# Designing a minibinder against a PhnB-like protein

An arginine projects from a helix of the target, a PhnB-like domain-containing protein from Rhodocyclales, offering both a charged tip and a long aliphatic stem. Other charged side chains and patches of nonpolar surface surround it.

Target sequence: MKVLTYLSFPGNCADALKFYESAIGARIKTLVPVKGSPLEKDLPPAMRDKVLHAEFEIGTDTLMASDALGEGAAPAMSGFSVTLNTDTPKEAERLFAALAMGGKITMPLAETYWAHRFGMLVDRYGMPWMFNCAKPMA

Starting minibinder, 63 residues: SPELFEILYAESEKDGKKYDVDPDEVPLVLSEKNSDGTHDGFAAIEDDGEPVVLEVIYKIINQ

This is the structural model for those sequences.
């Protein structure tokens, strides 16, 4: 059994994934638009450029994503964050700066009791992120 | 209380292009201090619709 994160966007999934490629080195592996899919004829024409399904990698991990395609738009994501664990403080600083562009910092990246760097933000696409460069534990 | 920063140098990681960056308009994070009293850090700006990560050298004015 394997657990994968599935991210749902309100119509800007493709733009979000391109942003993640530039900001944090994500790699889009699969991107299937509504256009040319079996669902195209069942959806409004305005949906043809939306993402039916995508898969992308961050480091060695795979995530999935799509646009919400119904009249009930996907609600804002809450109660969890995508966490980036980094090996160095500089890596955390770089990734945090890049993802913060156009978004909102909810906890500034700084040293804490348990971490060399810890911080939180919501990016320009509404995705909540957490950054952790842990201190060694005995 | 917000930190006061002076950006001494800002350069794109991608192509080395130099930028004049306002520290009040970009997030900077506190990093380890260099022996000369400066800090190495990162910022990000939008240039022609693309996110650009900058390597910055900055100084904390209140220290």
């Amino acid at each position: 059994m394997k657990v994968l994160t599935y991210l749902s966007f309100p119509g800007n999934c493709a733009d979000a994934l391109k942003f993640y490629e530039s900001a944090i080195g994500a790699r889009i592996k699969t991107l299937v638009p509504v256009k040319g899919s079996p669902l195209e004829k069942d959806l409004p024409p305005a949906m043809r450029d939306k993402v039916l399904h995508a898969e992308f990698e961050i480091g060695t991990d795979t995530l999935m994503a799509s646009d919400a395609l119904g009249e009930g738009a996907a609600p804002a994501m809450s109660g969890f964050s995508v966490t980036l664990n980094t090996d160095t403080p500089k890596e955390a600083e770089r990734l945090f700066a890049a993802l913060a562009m156009g978004g909102k910092i909810t906890m500034p990246l700084a040293e804490t009791y348990w971490a060399h760097r810890f911080g939180m933000l919501v990016d320009r696409y509404g995705m909540p992120w957490m950054f952790n460069c842990a201190k060694p534990m005995a | 209380s917000p930190e006061l920063f002076e950006i001494l140098y800002a350069e794109s990681e991608k192509d080395g292009k130099k930028y004049d960056v306002d520290p009040d308009e970009v997030p900077l994070v506190l990093s380890e201090k260099n022996s000369d009293g400066t800090h190495d850090g990162f910022a990000a700006i939008e240039d022609d619709g693309e996110p650009v990560v900058l390597e910055v050298i900055y100084k904390i004015i209140n220290q």

All structures and binding outcomes here are computational predictions, with none measured by experiment.

That arginine, target Arg94, initially forms a salt bridge with binder Glu13 and touches binder Phe42 and Val53. The binder's second and third strands lie against the target's helices, while loop residues Pro27 and Val29 reach target Ile105 and Leu109, respectively. Each candidate is made from, and compared with, the working design, the best so far. Substitutions always refer to the binder.

## 1. E32N and E50I

Together, E32N and E50I are predicted to impair binding. Loop residue Glu32 only grazes target Arg117, as Glu50 on strand 3 does target Ser22, yet the candidate has no reliable bound structure. Removing negative charge near an arginine-rich site may matter, but neither substitution is tested alone.

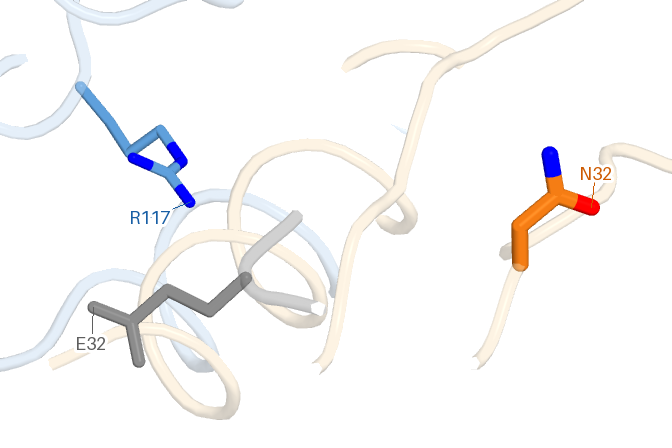
E32N near target Arg117, overlaid on the earlier pose, with the old side chain gray, the new one orange and the target residue blue. Dashes in these pictures mark polar contacts in a single prediction; the text follows the consensus of the predictions, so the two can differ.

## 2. E13D

E13D leaves predicted binding essentially unchanged. The shorter aspartate in this loop keeps the salt bridge to target Arg94 but gives up glutamate's packing against it. The working design retains Glu13.

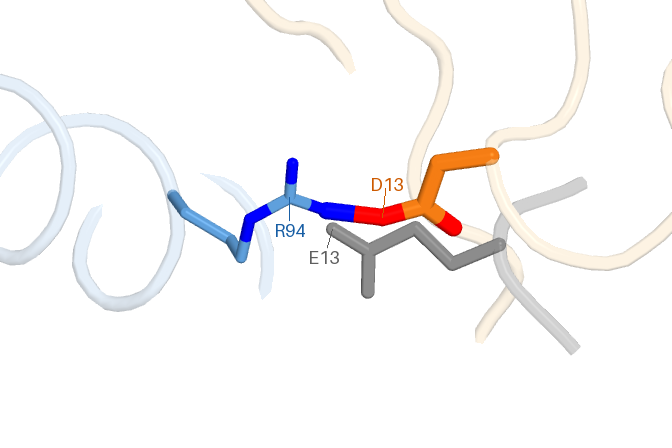
E13D beside target Arg94.

## 3. P51L

P51L is computed to be strongly favorable. Pro51 on strand 3 rests against target Phe19, Ser22 and Met101; leucine keeps these partners and also reaches Ala23, although binder Val53 loses touch with target Ala98. The longer hydrophobic side chain probably fills this patch better, and replacing proline may also suit the strand. Leu51 is carried forward.

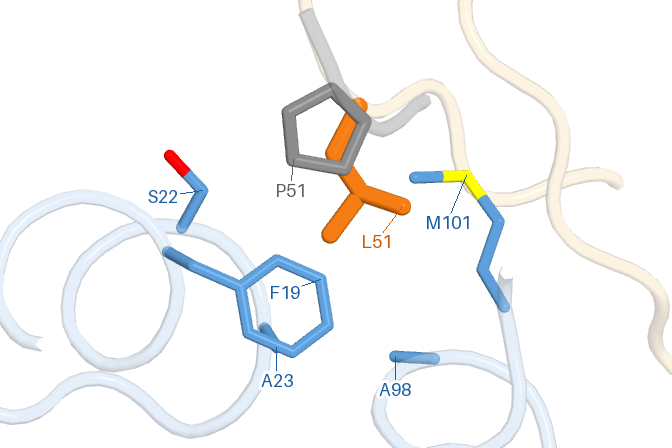
P51L with target Phe19, Ser22, Ala23, Ala98 and Met101.

## 4. F42Y

With F42Y, the candidate is expected to bind about as well as the working design. Either ring on strand 2 lies against target Lys90, Glu93 and Arg94, and the added hydroxyl finds no new partner. Phe42 stays.

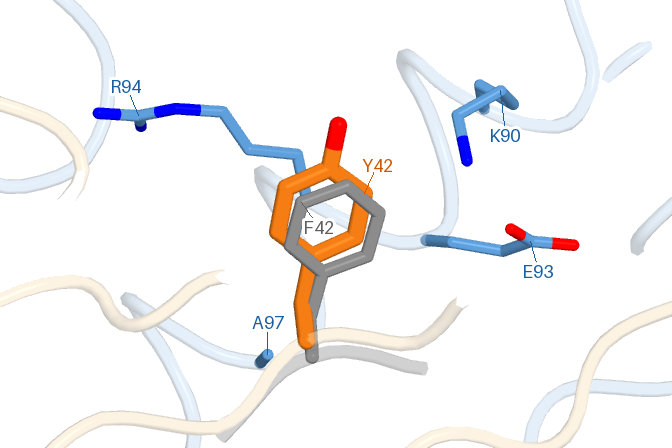
F42Y with target Lys90, Glu93, Arg94 and Ala97.

## 5. V53Q

V53Q is expected to give a weaker binder. On strand 3, valine's packing against target Arg94 gives way to a hydrogen bond with it and contact with Ala98, while binder Glu46 loses its salt bridge to target Arg124. The hydrogen bond may not repay the cost of taking a polar amide out of water.

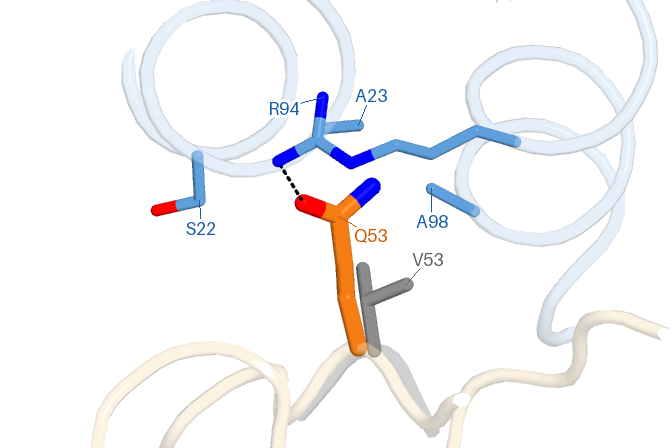
V53Q among target Ser22, Ala23, Arg94 and Ala98.

## 6. V53L

V53L is computed to be unfavorable. Leucine still meets target Arg94, and binder Pro27 gains contact with target Ala100, but binder Leu51 separates from target Ser22. Since polar and nonpolar replacements both fare worse, valine's compact, strand-favoring shape may be what counts. Val53 stays.

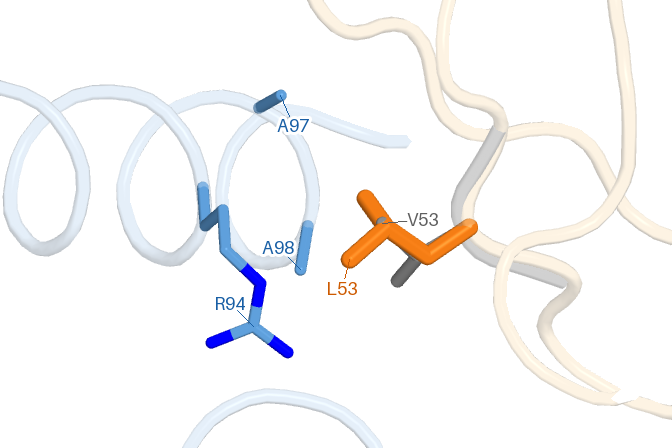
V53L with target Arg94, Ala97 and Ala98.

## 7. P27Y

P27Y is predicted to improve binding. Proline in this loop touches target Ile105, whereas tyrosine spans both Ile105 and Phe96. Covering more hydrophobic surface with an aromatic ring plausibly outweighs the loss of the salt bridge between binder Glu46 and target Arg124. Tyr27 joins Leu51 in the working design.

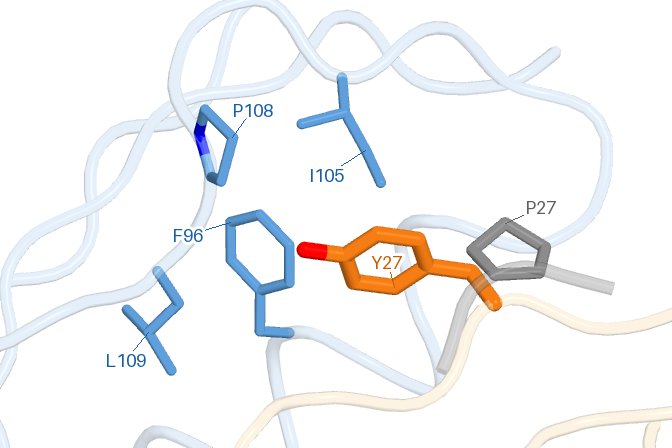
P27Y with target Phe96, Ile105, Pro108 and Leu109.

## 8. E13D and F42Y

Combining E13D and F42Y is computed to be unfavorable. Asp13 preserves the salt bridge to target Arg94, and Tyr42 sits against target Glu93 and Arg94 as phenylalanine does. These unchanged partners do not explain the decline, and the pair is dropped.

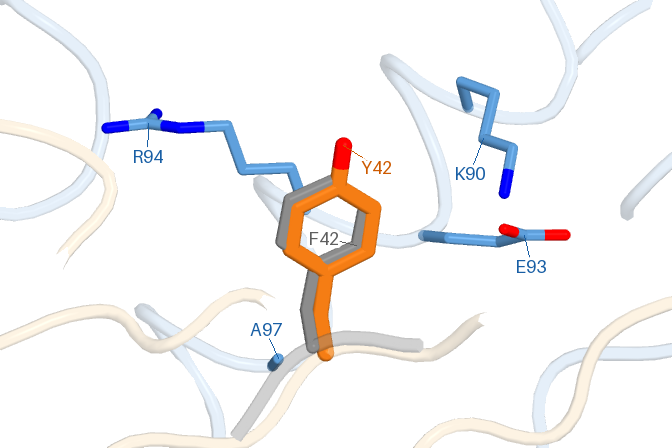
F42Y in the paired candidate, with target Lys90, Glu93, Arg94 and Ala97.

## 9. F42Y

On its own, F42Y is predicted to impair binding of the current working design. Tyrosine keeps target Glu93 and Arg94 and adds Lys90, so no lost contact accounts for this. F42Y could therefore be enough to explain candidate 8, though Asp13 may contribute there too.

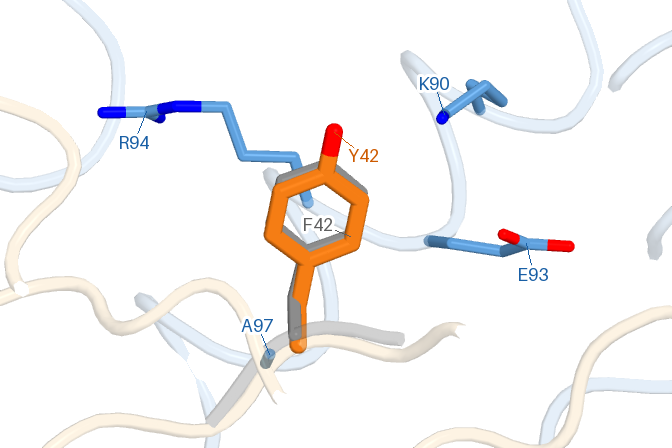
F42Y beside target Lys90, Glu93, Arg94 and Ala97.

## 10. G41S

The G41S candidate is expected to be a much weaker binder. Gly41 on strand 2 has no persistent target contact, and the serine version cannot be placed reliably on the target. The contacts offer no explanation, and the working design is unchanged.

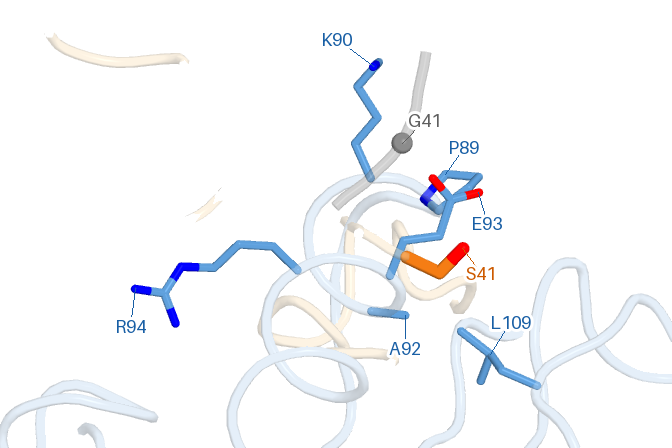
G41S overlaid on the earlier pose, with target Pro89, Lys90, Ala92, Glu93, Arg94 and Leu109.

## 11. E13K and V29F

E13K with V29F is computed to be highly unfavorable, and no dependable complex emerges. In the working design, Glu13 pairs with target Arg94, and loop residue Val29 nestles among target Glu93, Phe96, Ala97 and Leu109. Lysine could repel the arginine and phenylalanine could overfill valine's space, but their effects cannot be separated.

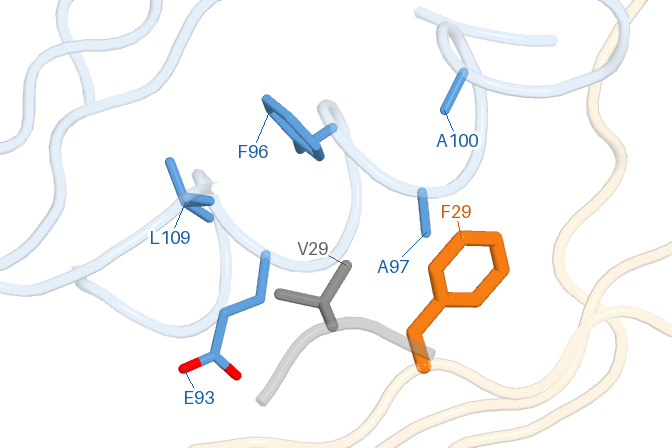
V29F overlaid on the earlier pose, with target Glu93, Phe96, Ala97, Ala100 and Leu109.

## 12. E13D and A43I

Pairing E13D with A43I is predicted to impair binding severely. Beforehand, Glu13 bridges to target Arg94 and Ala43 on strand 2 just brushes target Ala97; afterward, the binder's placement is uncertain. Isoleucine may crowd the helix, aspartate may reach the arginine less easily, or both.

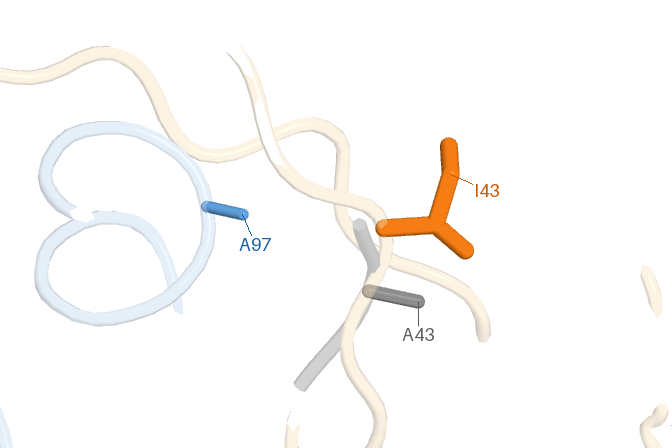
A43I overlaid on the earlier pose, near target Ala97.

## 13. E46R

A far weaker binder is expected from E46R. Both side chains on strand 2 lie against target Met101, but arginine brings positive charge close to target Arg124. Repulsion is the likely cause, suggesting that charge matters here even though the working design lacks the original salt bridge. Glu46 stays.

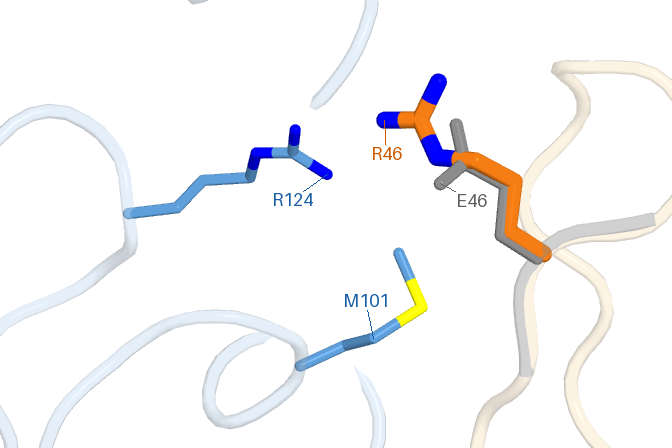
E46R with target Met101 and Arg124.

## 14. L4K and G41S

L4K and G41S together are computed to be favorable. Position 4 on strand 1 makes no lasting target contact as leucine or lysine, while Ser41 gains only a glancing touch on target Lys90. Adding L4K reverses the outcome of candidate 10, but it is untested alone, and the contacts do not show why the combination helps. Both substitutions are carried forward.

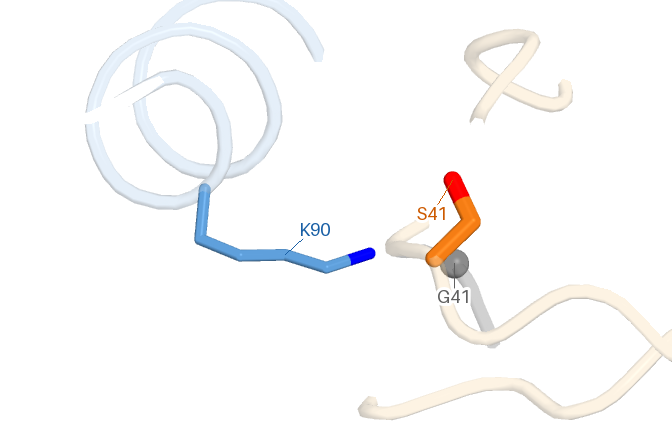
G41S near target Lys90.

## 15. F42Y

In the updated working design, F42Y is computed to be roughly neutral. Both rings contact target Glu93 and Arg94, with no evident benefit from the hydroxyl. Phe42 is retained.

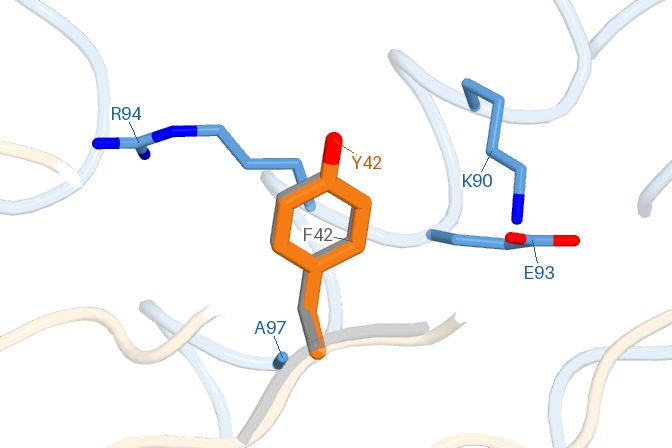
F42Y alongside target Lys90, Glu93, Arg94 and Ala97.

## 16. E13D

E13D alone is now predicted to impair binding sharply. Glu13 holds its salt bridge to target Arg94, whereas the aspartate candidate yields no trustworthy bound arrangement. Glutamate's extra reach may matter more in this background than in candidate 2, where shortening is tolerated. Glu13 stays.

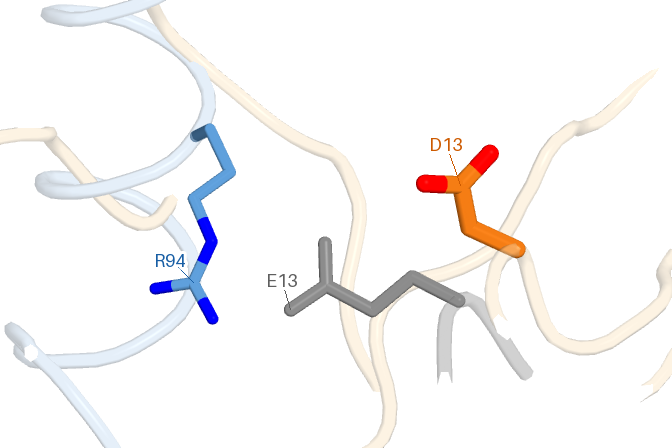
E13D overlaid on the earlier pose, beside target Arg94.

## The resulting design

Candidate 14 is the best overall, carrying L4K, P27Y, G41S and P51L. Its interface is modelled with confidence, and it is expected to be a much stronger binder than the starting design.

Final sequence: SPEKFEILYAESEKDGKKYDVDPDEVYLVLSEKNSDGTHDSFAAIEDDGELVVLEVIYKIINQ

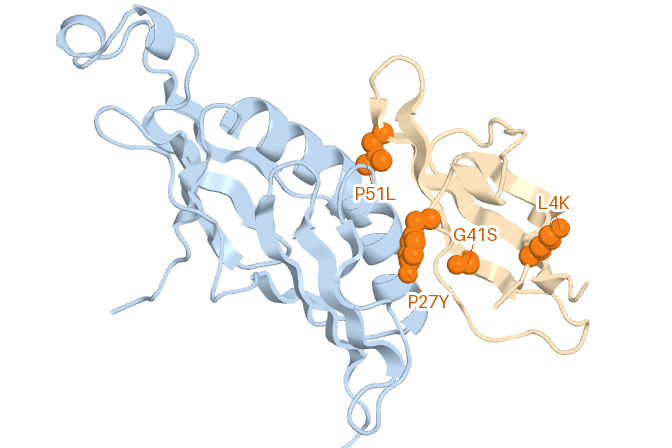
The final complex, with the target pale blue, the binder pale orange and side chains that differ from the start as orange spheres.

## What this target wants from a binder

The predictions favor fuller coverage of the target's hydrophobic patches. The clearest gains come from binder Leu51, an aliphatic side chain against target Phe19, Ser22, Ala23 and Met101, and binder Tyr27, an aromatic ring against target Phe96 and Ile105. Smaller nonpolar residues complete the surface: binder Val29 near target Phe96 and Leu109, Ala44 on target Met101, and Val53 against target Arg94 and Ala98.

Near the target's basic residues, the favored design is acidic. Binder Glu13 pairs with target Arg94, and glutamate is preferred to arginine at position 46, near target Arg124. Binder Asp40 makes a backbone hydrogen bond to target Lys90, while binder Phe42 covers target Glu93 and Arg94, where tyrosine is neutral at best.

The predictions argue against positive charge at binder position 46, glutamine or leucine at 53, and a shorter acid at 13. Added bulk at 29 or 43, lysine at 13 and removal of the acids at 32 and 50 are suspect, though each is seen only in combination. Ser41 is favored only alongside Lys4, so a substitution's predicted value can depend on the rest of the binder.